# Nanobody variants against *Yersinia pestis* MsrB

The target was the peptide methionine sulfoxide reductase MsrB of *Yersinia pestis*.

Target sequence: MAKELNPTENIEKLSDIQRYVTQERGTEAPFTGKLLHNKRDGVYQCLCCHQPLFISESKFDSGCGWPSFYQPIDADSIRYIDDYSHNMHRIEIRCGNCDAHLGHVFPDGPQPTGERYCINSASLNFVDDQNGEQTAG

Starting nanobody, numbered sequentially: QWQLVESGGGLVQAGGSLRLSCTASGFTFSIYAMGWYRQTAGNEREWVAAILSSGSTYYADSVKGRFTISRDNAKNTVYLQMNSLKPEDTAVYYCAATPMDEDGTPIYPGYWGQGTPVTVSS

Predicted starting complex, target first:
Amino acid sequence: MAKELNPTENIEKLSDIQRYVTQERGTEAPFTGKLLHNKRDGVYQCLCCHQPLFISESKFDSGCGWPSFYQPIDADSIRYIDDYSHNMHRIEIRCGNCDAHLGHVFPDGPQPTGERYCINSASLNFVDDQNGEQTAG
Amino acid sequence: QWQLVESGGGLVQAGGSLRLSCTASGFTFSIYAMGWYRQTAGNEREWVAAILSSGSTYYADSVKGRFTISRDNAKNTVYLQMNSLKPEDTAVYYCAATPMDEDGTPIYPGYWGQGTPVTVSS
């Protein structure tokens, strides 16, 4: 199936928090995200373009207050950007297809990768493997 | 040099109470989100409770109504008051500090304590 989603149409449907996160590089408040404690098996897509980004198998409880994954589905799904804001070096994560802001990656994650992708719930759309139900974060 | 030092763990009977403390040094405590985590042998570390720099608190469902997290910024200390303890609360409890930038985004590095063991006997 070809990806024919128009991010502009999806962007027009975003809630205030979803727009703040994906379009304005905002961060949702910790512990508030709809997908934070989601334990269902499935795929986490970019909210804006529905590109698959993470799978439930890589999700873990980091306790930082945001959804956390130890690797993406495919490194090419993600764009990595050096972020020197606030006199710190961090690596921002954006959707590789539509450039929506997702979050950051840190080197304090678990095996097997040692990485923690700290991702805003409000940047994700979850698709349940069992029944196809979608939950926007 | 940063430090997080947990204390207050020990052996307690089911139904009892313990108060865990975690004292921080070497970083600006007041801007950190503070949390408590626990780990049993052979399992991943499990989140228990968090308190933001704003004072807002959050709890895992398994401990709601029994545990209370609090902080004293003047003493650089976070507390976990654990009441109505059950054998399944037996674990090593870890304190953690998650730094945030001025926009509320987590930053690196986070800091972890060495852990304090809690055993709840039936």
């Amino acid at each position: 199936m070809a990806k024919e989603l128009n991010p502009t149409e999806n962007i027009e449907k975003l809630s205030d928090i979803q727009r703040y996160v994906t379009q304005e590089r905002g961060t949702e408040a910790p512990f508030t995200g709809k997908l934070l404690h989601n334990k269902r098996d499935g795929v986490y897509q970019c909210l804006c373009c529905h590109q698959p980004l993470f799978i439930s198998e890589s999700k873990f409880d980091s306790g930082c207050g945001w959804p956390s994954f130890y690797q993406p589905i495919d490194a090419d799904s993600i764009r990595y950007i050096d972020d020197y804001s606030h006199n710190m070096h961090r690596i921002e994560i954006r959707c590789g297809n539509c450039d929506a802001h997702l979050g950051h990656v840190f080197p304090d994650g678990p095996q097997p990768t040692g990485e923690r992708y700290c991702i805003n719930s409000a940047s994700l759309n979850f698709v349940d493997d069992q029944n196809g139900e979608q939950t926007a974060g | 040099q940063w430090q997080l030092v947990e204390s207050g763990g020990g052996l307690v009977q089911a139904g009892g109470s313990l108060r865990l403390s975690c004292t921080a040094s070497g970083f600006t405590f007041s801007i950190y989100a503070m949390g408590w985590y626990r780990q049993t042998a052979g399992n991943e570390r499990e989140w228990v409770a968090a308190i933001l720099s704003s004072g807002s608190t959050y709890y895992a469902d398994s401990v709601k109504g029994r545990f209370t997290i609090s902080r004293d910024n003047a003493k650089n200390t976070v507390y976990l008051q654990m009441n109505s303890l059950k054998p399944e609360d037996t674990a090593v409890y870890y304190c953690a500090a998650t730094p945030m930038d001025e926009d509320g985004t987590p930053i690196y590095p986070g800091y972890w304590g060495q852990g304090t063991p809690v055993t709840v006997s039936s």

All structures and binding effects were computed rather than measured, and may be mistaken.

## 1. A50I

The first step, A50I, enlarged a CDR2 alanine whose contacts were unknown, since the starting design had no reliable pose. Predicted affinity was neither gained nor lost. The variant was equally hard to place, and the parent sequence was retained.

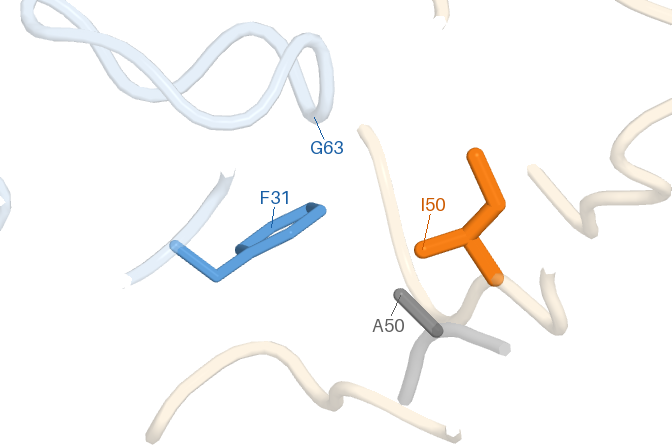
A50I near target Phe31 and Gly63, with the old side chain gray, the new one orange and target residues blue. Dashes in these pictures mark polar contacts in a single prediction; the description keeps to bonds found in a majority of the models.

## 2. Y108R and P109G

Y108R and P109G changed adjacent CDR3 residues, neither with assignable contacts. Judged against the parent sequence, the variant's predicted hold was firmer, and both edits were carried forward. Binder Arg108 and Gly109 made backbone hydrogen bonds to target Arg116 and Asp108, respectively. Replacing proline frees a backbone amide and adds flexibility, which may have allowed this pairing, although neither edit was tested alone.

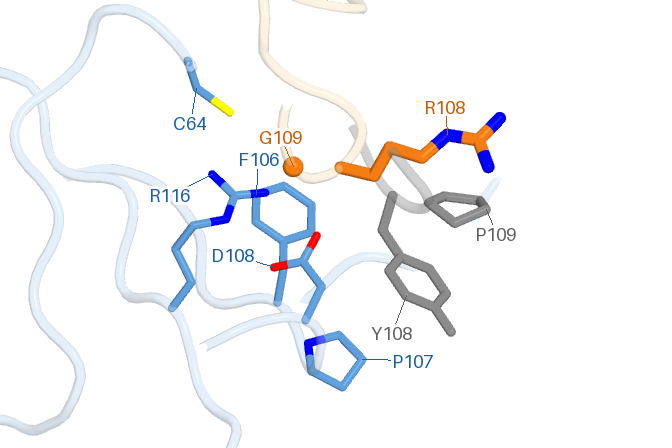
Y108R and P109G near target Phe106, Pro107, Asp108 and Arg116.

## 3. T105H

T105H replaced a CDR3 threonine that hydrogen-bonded to target Thr27. The interface was predicted to bind worse, so threonine stayed. No dependable pose emerged, perhaps because the imidazole ring was too large for a site suited to a small hydroxyl.

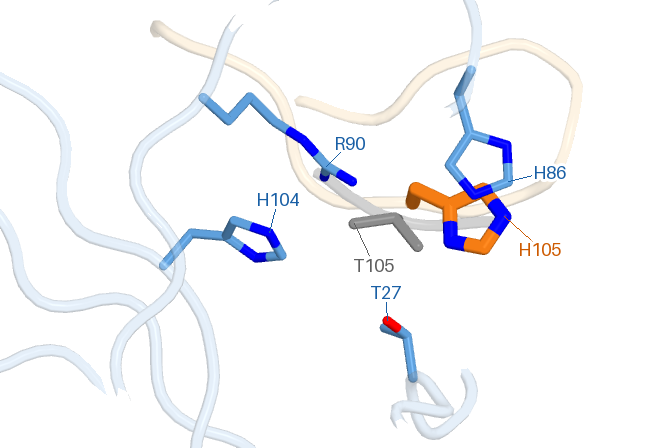
T105H near target Thr27, His86, Arg90 and His104.

## 4. G104Y

G104Y added an aromatic ring in CDR3, where glycine had only grazed target Thr27 and Trp66. Predicted affinity was essentially unchanged, and the edit was not kept. Tyr104 lay against target Ala29 and Pro30, and contacts appeared elsewhere, including a hydrogen bond from binder Thr105 to target His86. However, binder Thr98 lost target Cys64 and Trp66, so gains and losses may have cancelled.

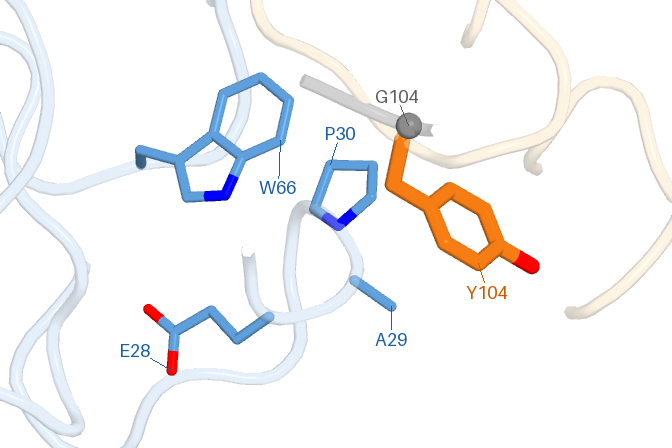
G104Y near target Ala29, Pro30 and Trp66.

## 5. A50V and L52V

A50V and L52V altered CDR2 residues that rested on target Phe31 and Pro30, respectively. The modelled hold was looser than that of the parent sequence, and the pair was rejected. The new contacts were uncertain; crowding at position 50 or shorter reach at position 52 could have disturbed this nonpolar patch.

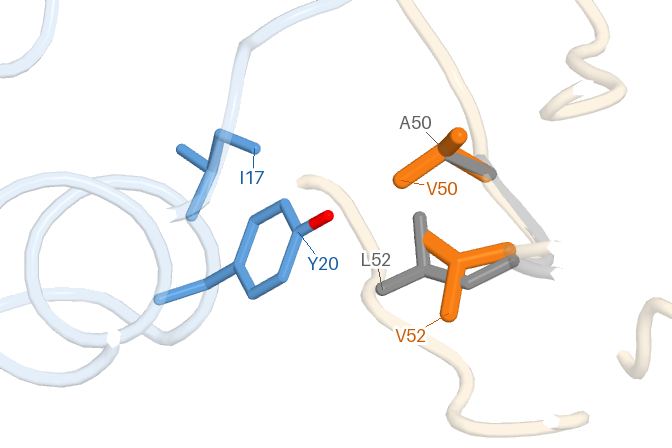
A50V and L52V near target Ile17 and Tyr20, with the earlier binder superimposed on the variant's pose.

## 6. A50V

A50V alone changed the CDR2 alanine facing target Phe31. The interface was predicted to bind worse, and alanine was retained. Although no reliable pose was available, this edit was sufficient for a loss, suggesting that the target's ring left room for a methyl group but not a branched side chain.

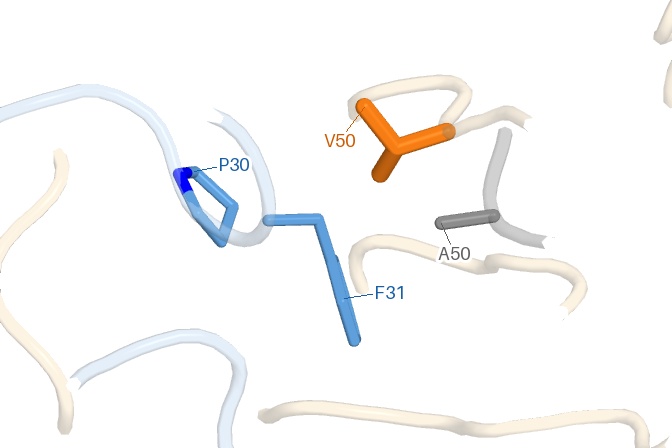
A50V near target Pro30 and Phe31.

## 7. A96E and D101K

A96E and D101K altered the charges of CDR3. Ala96 had lightly brushed target Gly63, while Asp101 formed a salt bridge with target Arg90 and both packed against and hydrogen-bonded to target His86. Much predicted affinity was lost, and neither edit was kept. The binder could not be placed with confidence. Lysine may have been repelled by target Arg90, though a poorly accommodated glutamate could also have contributed.

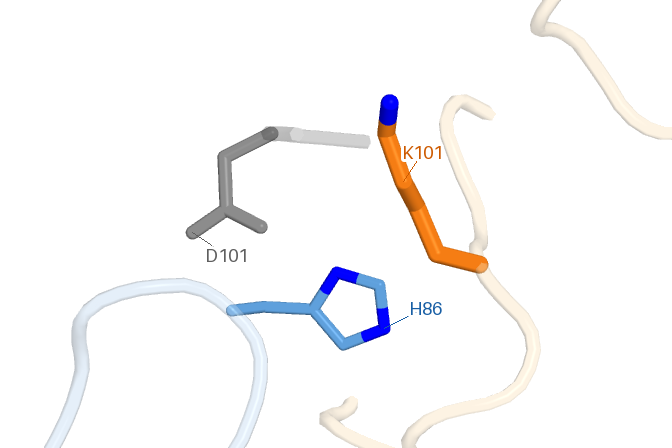
D101K near target His86, with the earlier binder overlaid on the variant's pose.

## 8. G109E

G109E replaced the CDR3 glycine that made a backbone hydrogen bond to target Asp108. The predicted hold was probably looser, and glycine stayed. The pose was unresolved. If the loss was real, it could reflect repulsion between neighbouring carboxylates or a backbone shape most accessible to glycine.

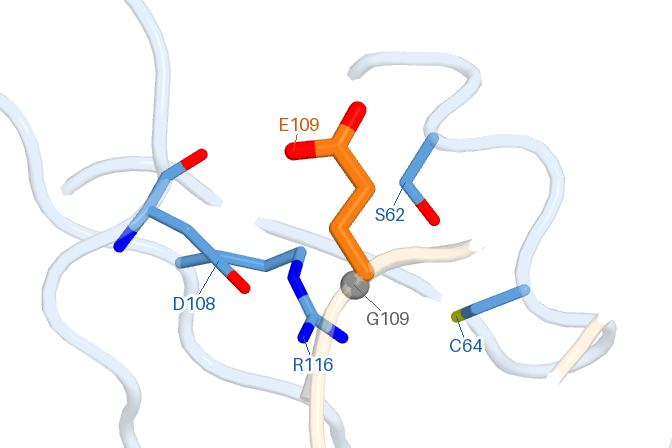
G109E near target Cys64, Asp108 and Arg116.

## 9. I107V

I107V removed one carbon from a CDR3 side chain lying against target Met88. The interface was predicted to bind far better, and the variant became the parent sequence. Val107 kept that contact and took over the backbone hydrogen bond to target Arg116 from binder Arg108. Binder Thr98 and Arg108 also gained packing against target Pro30 and Pro107, respectively. The smaller side chain plausibly let the loop settle more closely.

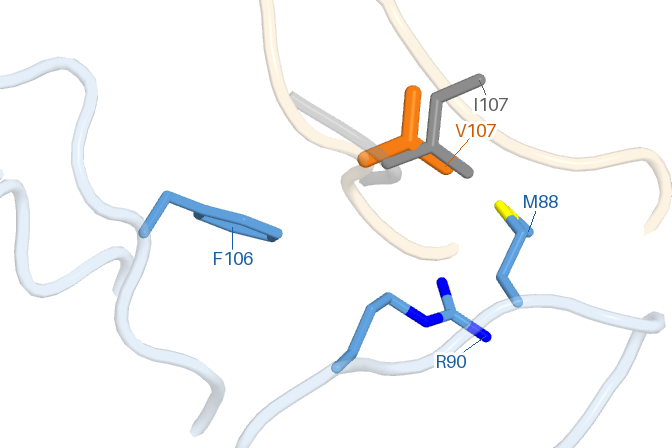
I107V near target Met88, Arg90 and Phe106.

## 10. A50I and P106I

A50I changed the CDR2 contact with target Phe31, and P106I replaced a CDR3 proline nestled among target Thr27, Trp66, Phe106 and Cys118, with a backbone hydrogen bond to target Arg90. Predicted affinity fell sharply, and both edits were discarded. No trustworthy pose remained. Isoleucine may have fitted the proline's pocket poorly, but even valine had been unfavorable at position 50, so either edit could have been responsible.

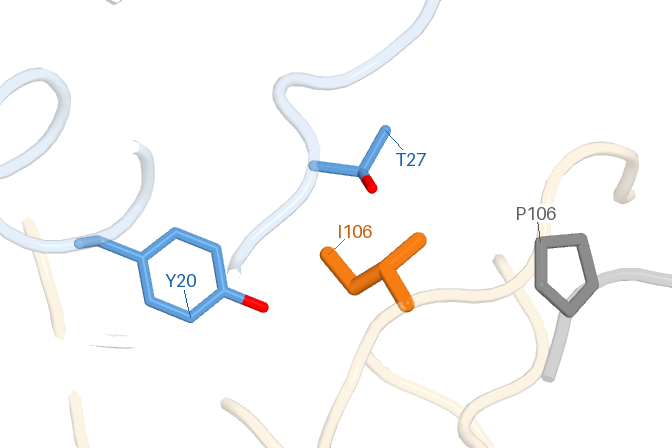
P106I near target Tyr20 and Thr27, with the earlier binder superimposed on the variant's pose.

## 11. V107L and R108F

V107L and R108F both lay in CDR3, where valine had contacted target Met88 and Arg116, and arginine had leaned on target Phe106 and Pro107. The computed hold was far looser than that of the parent sequence, which was retained. Contacts could not be assigned. Leucine restored the bulk removed in step 9 and phenylalanine replaced a flexible, charged chain; either might have unseated the loop.

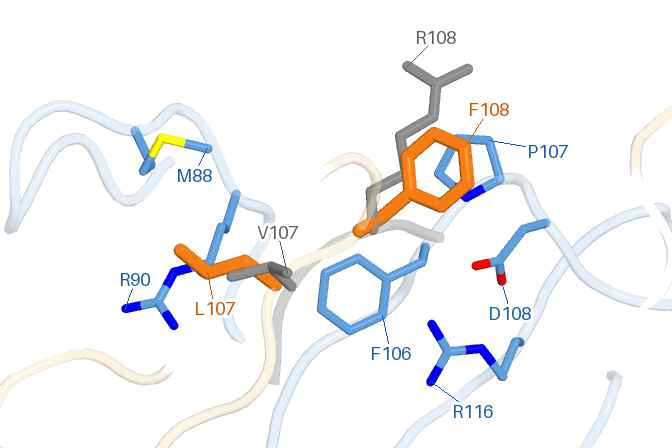
V107L and R108F near target Met88, Phe106, Pro107 and Arg116.

## 12. Y58A and P106S

Y58A truncated a CDR2 tyrosine touching target Thr32, while P106S replaced the CDR3 proline beside target Trp66 and Phe106. The interface was expected to bind far worse, and the pair was dropped. The model gave no secure placement. Both edits removed nonpolar surface and serine also relaxed the backbone, offering plausible but inseparable causes.

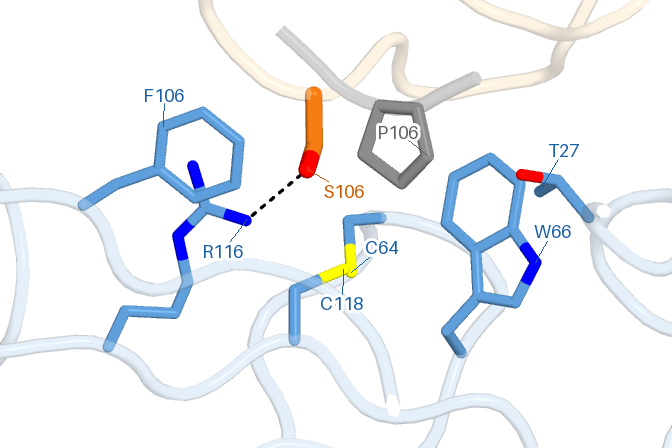
P106S near target Thr27, Trp66, Phe106 and Cys118.

## 13. D103S and G109A

D103S and G109A changed CDR3 residues that hydrogen-bonded to target His86 and, through the backbone, target Asp108. A large loss of predicted affinity followed, and neither was adopted. With the pose uncertain, serine may have fallen short of the histidine, or alanine may have restricted a turn that favored glycine, consistent with step 8.

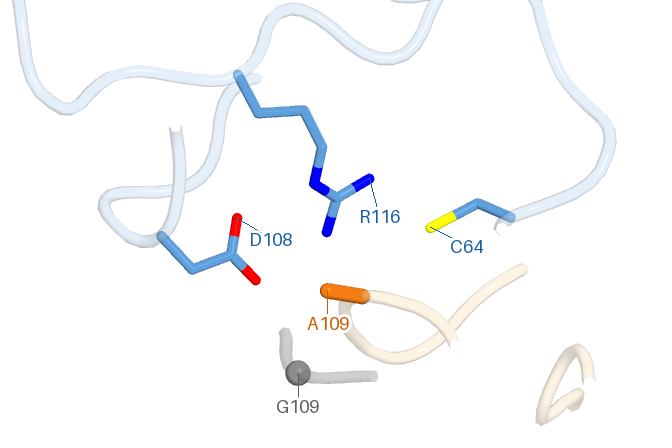
G109A near target Cys64, Asp108 and Arg116.

## 14. A96Y and A97Y

A96Y and A97Y placed two rings at the base of CDR3, where Ala96 sat against target Gly63 and Ala97 scarcely reached it. The predicted hold was much looser, so both alanines stayed. No convincing complex was obtained. The tyrosines may have crowded the target or distorted the loop's own footing.

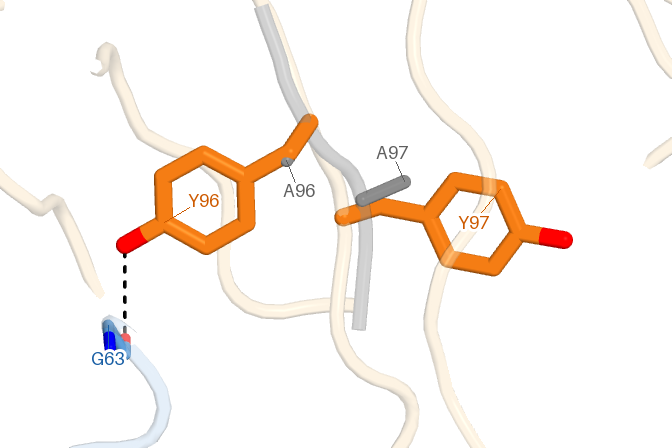
A96Y and A97Y near target Gly63, with the earlier binder overlaid on the variant's pose.

## 15. M100L and V107L

M100L and V107L introduced two leucines into CDR3. Met100 had lain across target Pro30 and Trp66, and Val107 had engaged target Met88 and Arg116. The interface was predicted to bind far worse, and the parent sequence stood. Leu107 preserved valine's contacts, but Leu100 reached only the tryptophan. Binder Ala33 and Tyr37 also left target Phe31, although other contacts formed. These mixed changes did not clearly explain so large a loss.

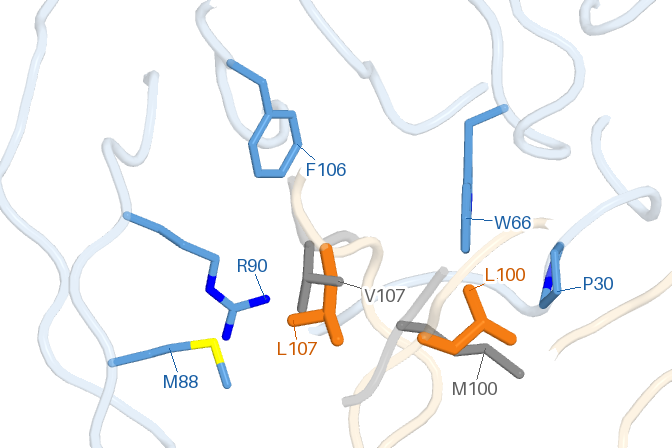
M100L and V107L near target Pro30, Trp66 and Met88.

## 16. M100V and G110P

M100V shortened the CDR3 methionine on target Pro30 and Trp66, and G110P replaced a CDR3 glycine with no consistent target partner. Considerable predicted affinity was gained, and both edits were carried forward. Pro110 packed against target Gly63 and Cys64, whereas Val100 only skimmed target Trp66. Some contacts disappeared, including a salt bridge from binder Glu44 to target Lys39. Proline's packing and rigidity may have outweighed these losses, but neither edit was isolated.

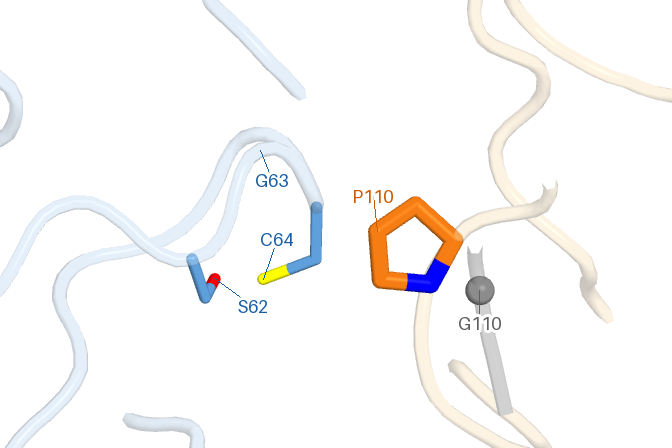
G110P near target Ser62, Gly63 and Cys64.

## 17. T98L and D101Y

T98L and D101Y replaced two polar CDR3 residues. Thr98 had hydrogen-bonded to the backbone of target Cys64 and touched target Trp66, while Asp101 paired with target His86 and Arg90. The modelled hold was far looser, and the edits were rejected. The binder shifted, bringing Leu98 onto target Phe31 and Tyr101 onto target Met88, and binder Asp103 lost its bond to target His86. The new packing apparently could not replace the polar interactions.

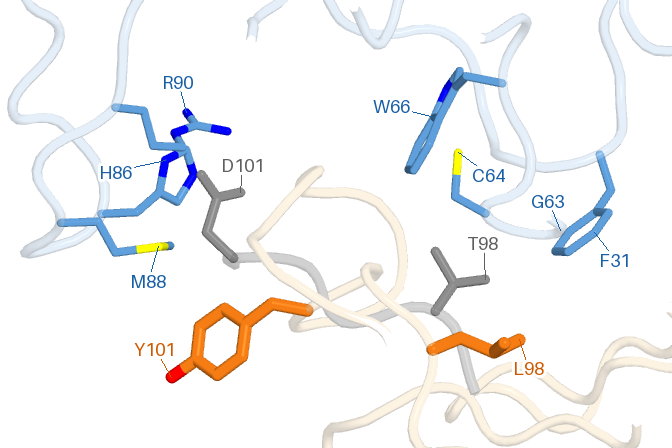
T98L and D101Y near target Phe31, Cys64, His86, Met88 and Arg90.

## 18. D101W

D101W alone replaced the CDR3 aspartate paired with target His86 and Arg90. The interface was predicted to bind far worse, and aspartate was retained. Tryptophan's contacts could not be established. As with lysine and tyrosine here, the result suggested that a short, acidic side chain suited this basic patch.

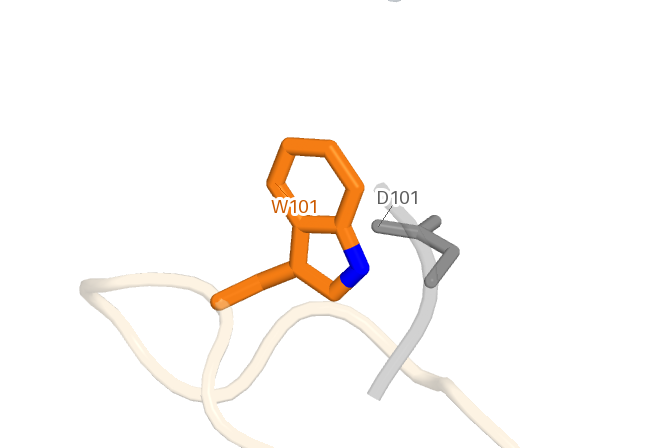
D101W, with the earlier binder superimposed on the variant's pose and no target residues drawn.

## What the predictions favored

The best design came from step 16 and was predicted to bind far better than the start. It carried M100V, I107V, Y108R, P109G and G110P.

Final sequence: QWQLVESGGGLVQAGGSLRLSCTASGFTFSIYAMGWYRQTAGNEREWVAAILSSGSTYYADSVKGRFTISRDNAKNTVYLQMNSLKPEDTAVYYCAATPVDEDGTPVRGPYWGQGTPVTVSS

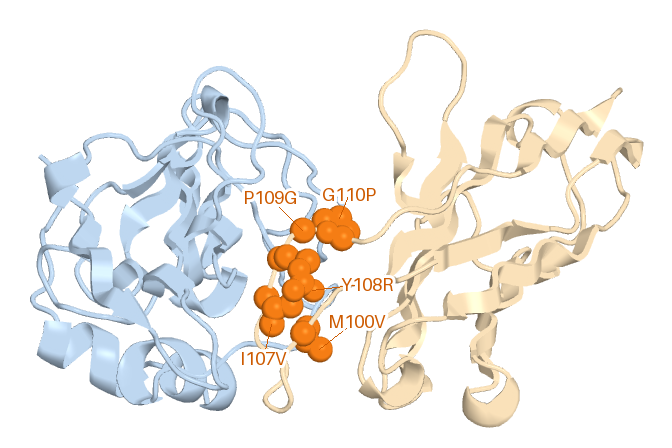
The final complex, with the target pale blue, the binder pale orange and side chains differing from the start as orange spheres.

CDR3 carried most of the modelled interface. The predictions favored binder Asp101 opposite target His86 and Arg90, with binder Glu102 and Asp103 also bonding to the histidine. Small polar threonines at binder positions 98 and 105 bonded to target Cys64 and Thr27. Compact nonpolar residues supplied the packing: binder Pro106 against target Trp66, Phe106 and Cys118, and binder Val107, preferred to isoleucine, against target Met88. Binder Arg108 and Gly109, favored as a pair, made backbone bonds to target Arg116 and Asp108 in the final complex. Binder Pro110, favored together with Val100, covered target Gly63 and Cys64.

Outside CDR3, binder Ala33, Trp47 and Ala50 surrounded target Phe31, while framework Tyr37 and Trp112 met target Gly63.

Single edits argued against branching at binder position 50, tryptophan at 101, histidine at 105 and, less certainly, glutamate at 109. Paired edits also cautioned against enlarging positions 96 and 97, replacing Pro106 or placing leucine at 107. Overall, the predictions favored small, close-fitting side chains and an intact polar network over added bulk.